Side-chain changes in a nanobody designed against a cyanobacterial DUF2442 domain

The target is a DUF2442 domain-containing protein from Cyanophyceae, or possibly one domain of it: MQYPKLVSVQVLEDYVLLVEFTNQDYRKYDMERLFDVAMFAPLRNVALFRSFRIEPRGHGLVWSEEIDVSEYELWTRGEVPRVEELARTQVGSL

The starting nanobody, numbered sequentially along the chain, is: QVQLVESGGGLVQPGRSLRLSCAASGYTIGNGFAAWYRQAPGKQRELVASILGPGDTDYADSVKGRFTISRDNGKNTVYLQMNSLKPEDTAVYYCNVRLRYYWGQGTQVTVSS

Here is the predicted structure of the unmutated complex.
Amino acid sequence: MQYPKLVSVQVLEDYVLLVEFTNQDYRKYDMERLFDVAMFAPLRNVALFRSFRIEPRGHGLVWSEEIDVSEYELWTRGEVPRVEELARTQVGSL
Amino acid sequence: QVQLVESGGGLVQPGRSLRLSCAASGYTIGNGFAAWYRQAPGKQRELVASILGPGDTDYADSVKGRFTISRDNGKNTVYLQMNSLKPEDTAVYYCNVRLRYYWGQGTQVTVSS
């Protein structure tokens, strides 16, 4: 199955990500839902959490060799935001 | 190279209508995010209207019921229909496509007797 790739990612609040995909869709994803899984528990450290990068071909987010999350998880399990939420939220500079 | 070209601004009397257009090249708007902002002299830029997907829209309270955002994907263009214009609507209007990423240079709207 082919899923859209990641284009940009911003932190909205705490551990909530706003993910932009190549098909111009957005997903809101709360990473805290994964923190009870051992491989993701280190991300409770906010500085580490915020150090993510997009895998070079857009196939997911990477924090370390041992900690990543796929575009599949972000696309299929993420929440579709409403436009007012996107437009009125002041998250980072553009 | 992405370019946004706004047009349709001008000087109009109160109560009249204008339709702003924002034509994109180098980027396909599709069902993505688009918005109109405005900035009056000495004021901060403010959100006027936004659209995402086939029909999810939001408006500033000051323009609700008077302004309508829309798009025509066949023309790769976003519109702002501005009815019942007031002097308070006087500003430079800016198009944004792809959530705060691409911006036009702006078009002046002046509502005055």

Every structure and effect reported here comes from a computational prediction of the interface, and none has been measured.

(1) Changing nanobody Ile51 to Asn, in CDR2, is predicted to be strongly deleterious relative to the starting design, which serves as the initial template. Ile51 only grazes target Val83, yet the variant cannot be docked with confidence. So slight a contact does not explain the loss; this hydrophobic side chain may instead support the loop from within.

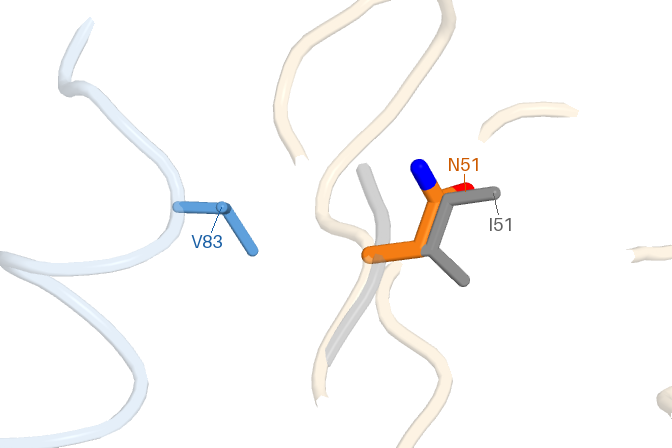
Ile51 to Asn laid onto the template's pose near target Val83, with the old side chain gray, the new one orange and target residues blue. Throughout, dashed lines are the polar contacts of just the one model drawn; the text follows the consensus of the predictions, so the two can differ.

(2) With Leu52 to Val in CDR2 and Leu99 to His in CDR3, predicted affinity decreases sharply. Both leucines rest against target Tyr26 and Leu86, and Leu52 also reaches Val83. Valine is shorter and histidine more polar, so either could cover this hydrophobic patch less well. No reliable complex emerges, and the two effects cannot be separated.

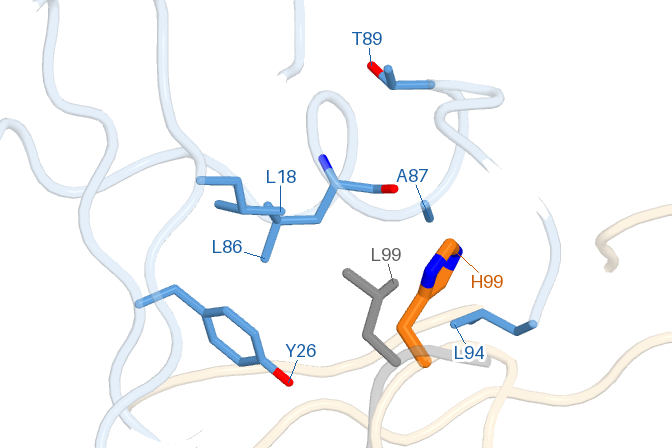
Leu99 to His laid onto the template's pose, among target Leu18, Tyr26, Leu86 and Ala87.

(3) The variant combining Thr28 to Val in CDR1 with Leu99 to Gln comes out far behind in the prediction, and its placement is uncertain. Thr28 hydrogen-bonds to target Gln24 through its backbone, which valine could also do. A polar amide facing target Tyr26 and Leu86 is therefore the likelier problem, although neither change is tested alone.

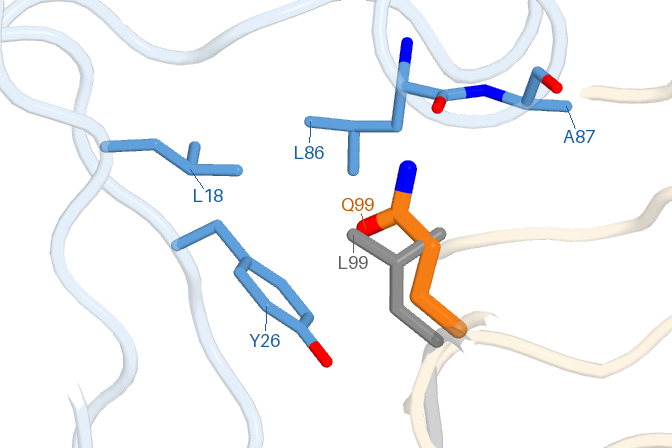
Leu99 to Gln laid onto the template's pose, beside target Leu18, Tyr26, Leu86 and Ala87.

(4) Thr28 to Trp together with Gly32 to Arg is predicted to impair binding severely. In the template these CDR1 residues lie by target Gln24, Thr28 bonding through its backbone and Gly32 just brushing it. The variant has no dependable pose. Two large side chains may crowd this close approach, or the loop may need the flexibility of glycine.

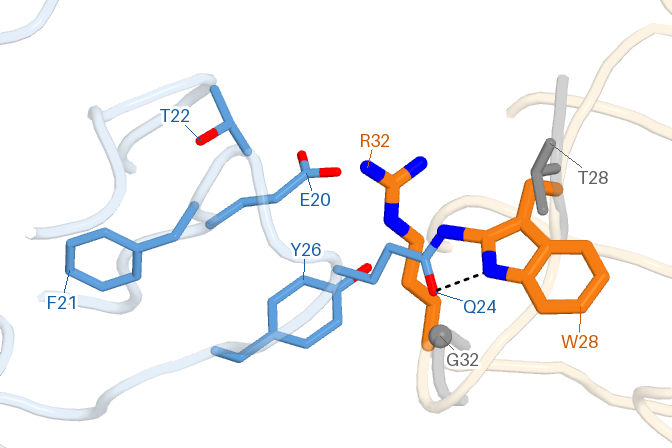
Gly32 to Arg and Thr28 to Trp, with target Glu20, Thr22, Gln24 and Tyr26.

(5) Ser50 to Tyr, in CDR2, is predicted to be highly deleterious. The serine makes marginal contact with Val83 and Ala87 on the target's helical surface, whereas the tyrosine variant finds no convincing position. The gap here is probably too narrow for an aromatic ring.

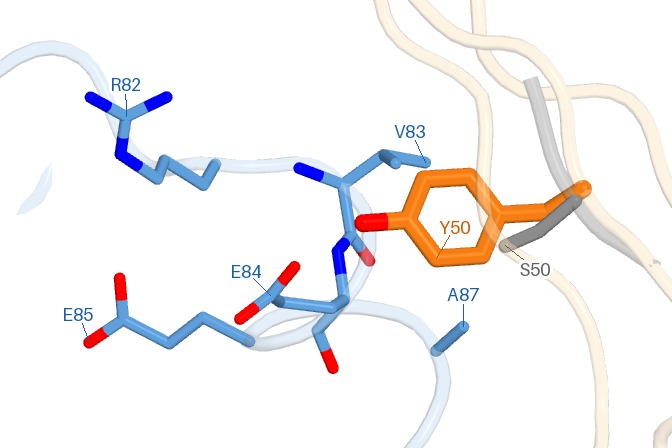
Ser50 to Tyr laid onto the template's pose, next to target Val83, Glu84 and Ala87.

(6) Thr57 to Ala in CDR2, paired with Arg100 to Gly in CDR3, is predicted to be neutral, and the template is kept. Alanine skims target Val83 as threonine does. Glycine gives up the arginine's hydrogen bonds to the backbone of target Leu86, Ala87 and Thr89. The nanobody also loses the packing of Asp56 on target Arg82 and the salt bridge from Asp58 to target Arg88. These interactions appear dispensable, unless the alanine compensates for them.

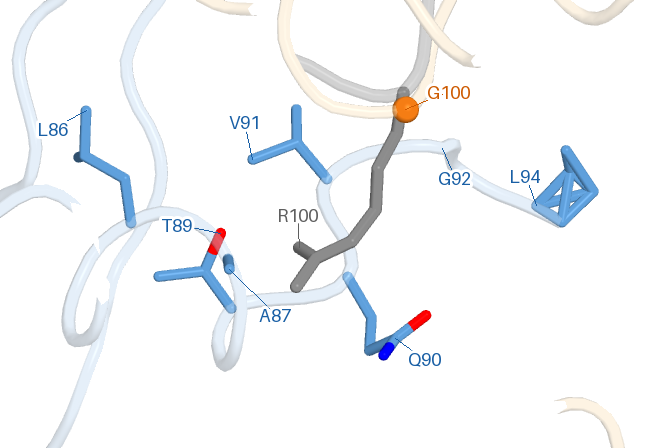
Arg100 to Gly, with target Leu86, Ala87, Thr89 and Gln90.

(7) Predicted affinity increases with Asp58 to Leu in CDR2 and Arg100 to Asn, and this variant becomes the template. Asp58 forms a salt bridge with target Arg88 but also sits against the like charge of Glu84. Leucine still packs on Glu84, without either charge interaction. Asn100 hydrogen-bonds to target Gln90 in place of the arginine's bonds to the target backbone, while nanobody Phe33 and Leu47 lose their packing on target Ala87. Relief of repulsion is a plausible source of the gain, but either change could contribute.

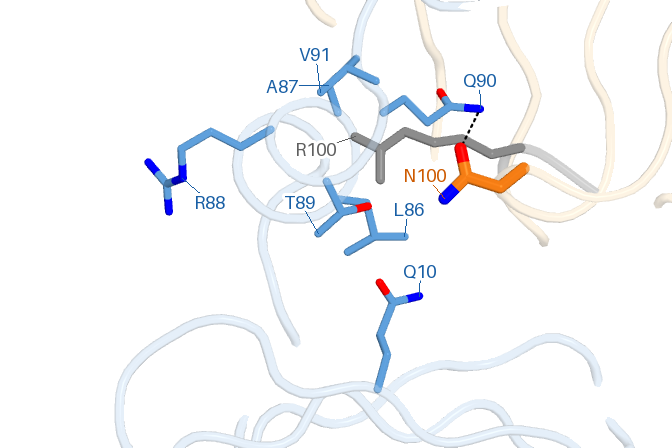
Arg100 to Asn, with target Leu86, Ala87, Thr89 and Gln90.

(8) Arg98 to Asp, in CDR3, puts the design far behind the new template in the prediction. The arginine lies against Glu20 in a target strand and forms a salt bridge with it. Aspartate is shorter and brings a negative charge toward that glutamate, which probably explains why no trustworthy complex is obtained.

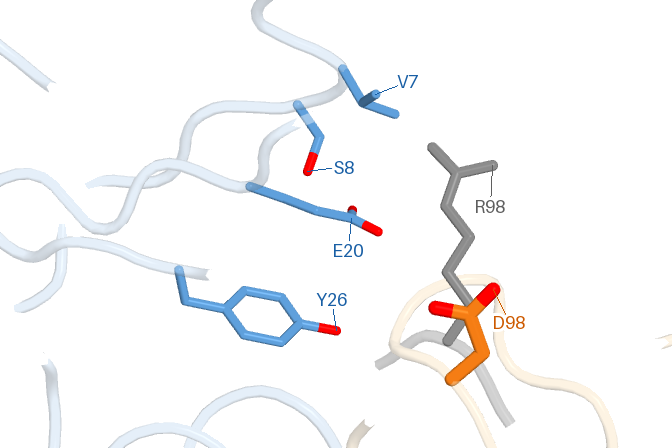
Arg98 to Asp, near target Val7, Ser8, Glu20 and Tyr26.

(9) For Asp56 to His, in CDR2, predicted affinity falls steeply. The aspartate packs on target Arg82 and Val83 and hydrogen-bonds to the Val83 backbone, where a helix begins. A small carboxylate suits the exposed amide groups at such a site, and a bulkier, largely neutral imidazole is likely a poor substitute. The variant's pose is left unresolved.

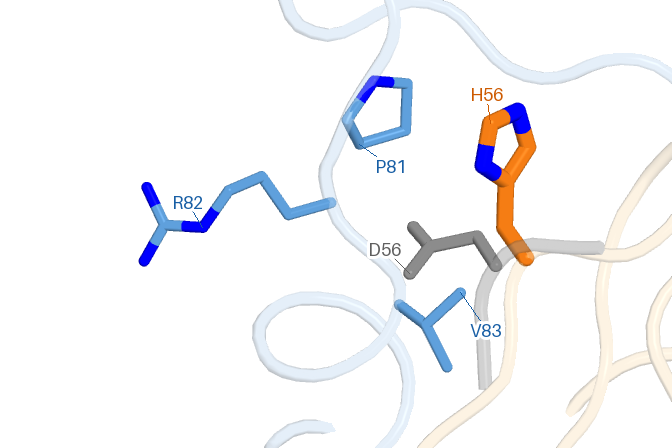
Asp56 to His, beside target Pro81, Arg82 and Val83.

(10) Asn31 to Lys in CDR1, with Leu58 to Tyr, is predicted to be beneficial, and both changes enter the template. Whereas Asn31 hardly reaches target Gln24, Lys31 bonds to it through the backbone and forms a salt bridge with target Asp25. Nanobody Tyr27 and the backbones of Thr28 and Ile29 also gain hydrogen bonds to Gln24. Tyr58 packs on target Glu84 as leucine does, while nanobody Leu52 and Asp56 lose their packing on target Leu86 and Arg82, respectively. The new bonds suggest a better anchored CDR1, though the lysine's share is not isolated.

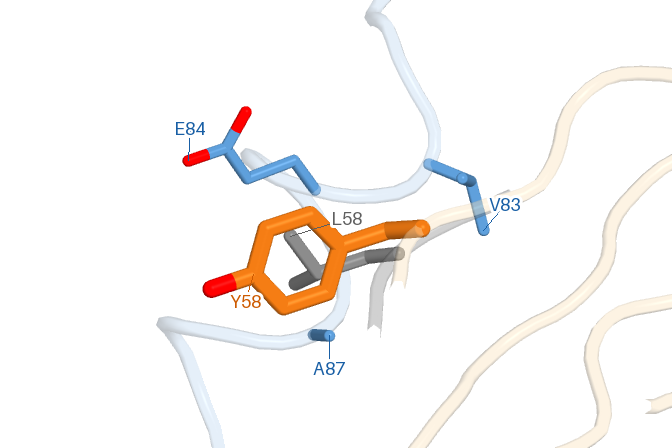
Leu58 to Tyr, with target Val83, Glu84 and Ala87.

(11) Leu99 to Tyr leaves predicted affinity essentially unchanged and is not retained. Tyrosine preserves the leucine's packing on target Tyr26, Leu86 and Gln90 and extends it to Leu12 and Leu18. Its backbone hydrogen-bonds to Tyr26, and its side chain to the backbone of Leu86 and Gln90. Elsewhere, nanobody Tyr101 meets target Ser8, and nanobody Tyr37 leaves target Leu94. A large, mostly nonpolar side chain seems sufficient here, since the added contacts bring no predicted advantage.

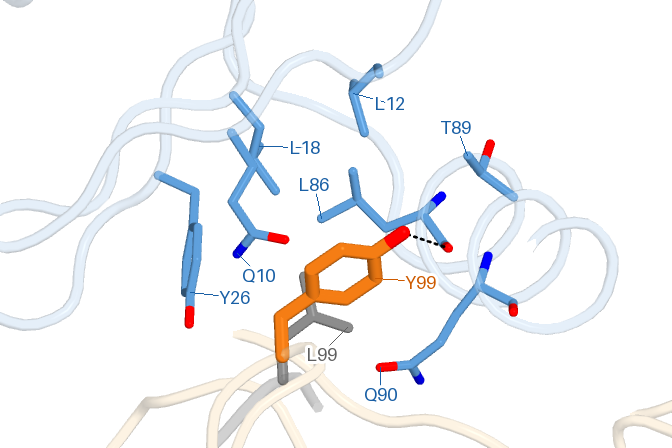
Leu99 to Tyr, among target Leu12, Leu18, Tyr26, Leu86 and Gln90.

(12) Ala34 to Leu, in CDR1, is predicted to be neutral, so alanine stays. Neither residue touches the target consistently. In the framework, Arg45 loses its packing on target Leu94, and Trp103 its packing on Gln90 and Leu94, which suggests that these contacts near the end of the target chain contribute little.

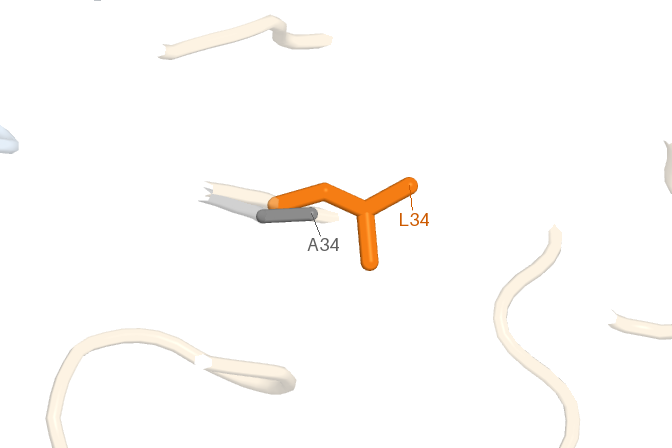
Ala34 to Leu, with no target residue close enough to be drawn.

(13) Ser50 to Arg combined with Tyr58 to Ile is predicted to impair binding greatly, and no credible pose results. Arginine puts a long, charged side chain where serine lightly touches target Val83 and Ala87, while isoleucine replaces the ring lying on target Glu84. Because leucine is accommodated at position 58 and tyrosine is poorly tolerated at 50, crowding by the arginine is the more likely cause, although the isoleucine may add to it.

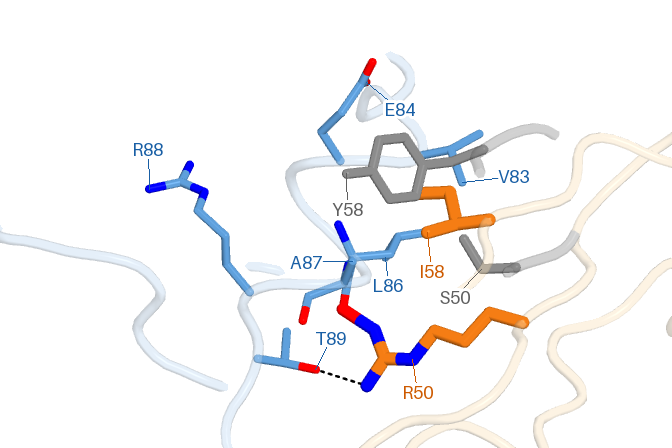
Tyr58 to Ile and Ser50 to Arg, with target Val83, Glu84, Ala87 and Arg88.

(14) Ser50 to Gly comes out ahead in the prediction and is carried into the template. Glycine keeps only a faint contact with target Val83 and none with Ala87, on which framework Tyr37 now packs. Tyr37 gives up its packing on target Leu94, as does nanobody Asn100 on target Gln90. Removing the side chain may let the helix settle closer, consistent with the predicted losses when large residues occupy this position.

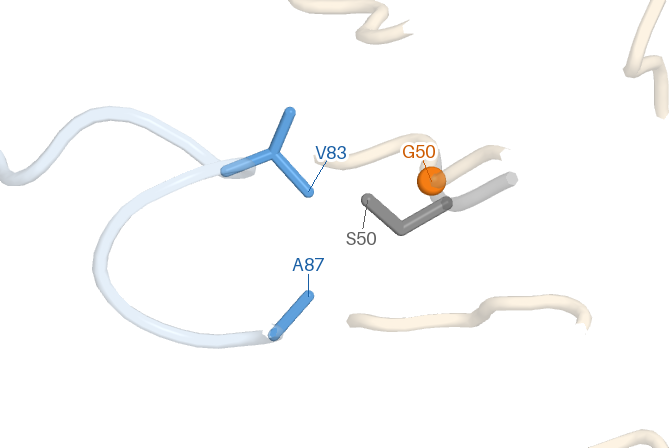
Ser50 to Gly, facing target Val83 and Ala87.

(15) A large drop in predicted affinity follows from Ile29 to Thr and Ala35 to Tyr, both in CDR1. In the template, the Ile29 backbone bonds to target Gln24, and Ala35 is just within reach of target Ala87. The variant cannot be positioned reliably. Tyrosine may obstruct the helix, or threonine may unsettle the loop, and the pairing leaves both possibilities open.

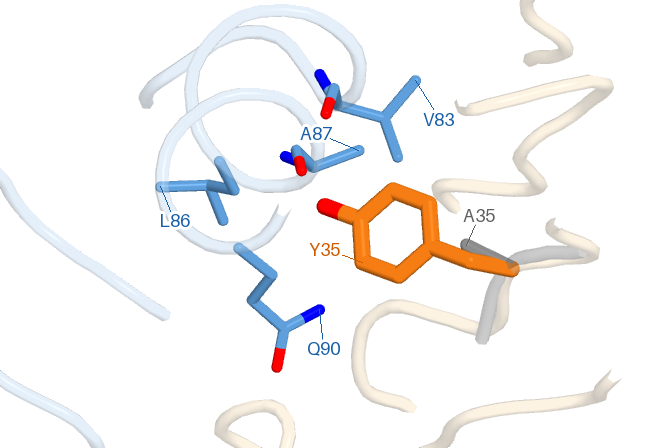
Ala35 to Tyr laid onto the template's pose, near target Val83, Leu86, Ala87 and Gln90.

(16) Phe33 to Leu, in CDR1, is predicted to be strongly deleterious. The phenyl ring spans target Tyr26, Val83, Leu86 and Ala87, whereas leucine reaches only Leu86. Nanobody Tyr37 and Trp103 also lose their packing on target Ala87 and Gln90, respectively. New packing by Lys31, Leu52 and Leu99, on target Gln24, Leu86 and Leu18 in turn, does not make up for this. Hydrophobicity alone seems insufficient without the breadth of the ring.

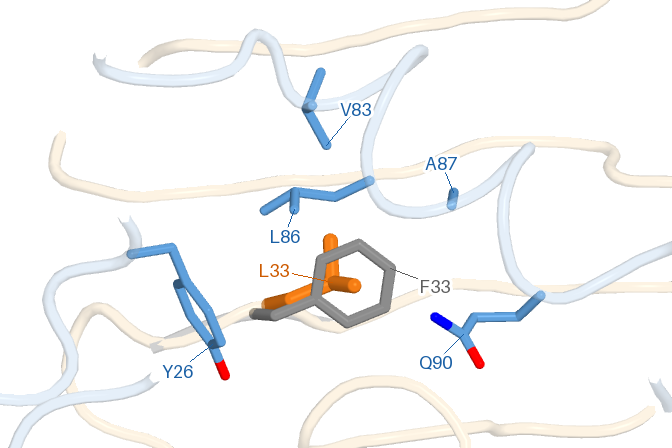
Phe33 to Leu, with target Tyr26, Val83, Leu86 and Ala87.

(17) Asn100 to Trp finishes level with the template in the prediction and is not adopted. Tryptophan keeps the backbone hydrogen bond to target Gln90, packs on Gln10, Leu12, Leu18, Thr89 and Gln90, and hydrogen-bonds to Thr89. Framework Gln44 also gains contact with target Gly92. As with glycine earlier, a very different side chain has little effect, suggesting a permissive position.

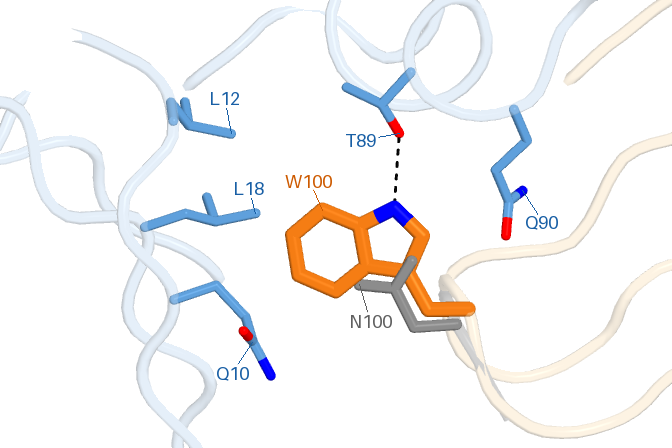
Asn100 to Trp, among target Gln10, Leu12, Leu18, Thr89 and Gln90.

The best design overall is variant 14, which differs from the start by Asn31 to Lys, Ser50 to Gly, Asp58 to Tyr and Arg100 to Asn. Its interface is modelled with confidence, and its predicted binding is far better than that of the starting design.

Its sequence is: QVQLVESGGGLVQPGRSLRLSCAASGYTIGKGFAAWYRQAPGKQRELVAGILGPGDTYYADSVKGRFTISRDNGKNTVYLQMNSLKPEDTAVYYCNVRLNYYWGQGTQVTVSS

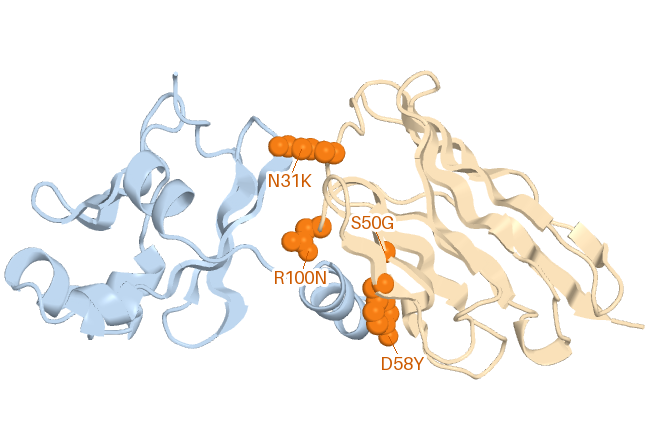
The final complex, with the target pale blue, the nanobody pale orange and the side chains that differ from the start shown as orange spheres.

The predictions favor a binder that covers the hydrophobic patch formed by target Tyr26, Val83, Leu86 and Ala87. In this nanobody that means an aromatic ring at position 33, supported by leucine at 52 and leucine or tyrosine at 99. Position 50, facing the helix, does best with glycine, and the neighboring Ile51 is best left in place.

Around this core, the predictions favor matched polar groups: nanobody Arg98 against target Glu20, and Asp56 at the backbone of target Val83. Lys31 beside target Asp25 and an uncharged residue at 58 beside target Glu84 also feature, although each arrives with a second change. CDR1 holds target Gln24 largely through backbone hydrogen bonds, while nanobody Tyr37, Arg45, Asn96 and Asn100 bond to target Gln90.

The changes to avoid, according to the predictions, are added bulk at position 50, replacing the ring at 33 with leucine, reversing the charge at 98 and putting histidine at 56. With less certainty, the same applies to histidine or glutamine at 99 and to large residues at 28, 32 and 35. Enlarging the side chains at 99 or 100 adds contacts without improving predicted affinity.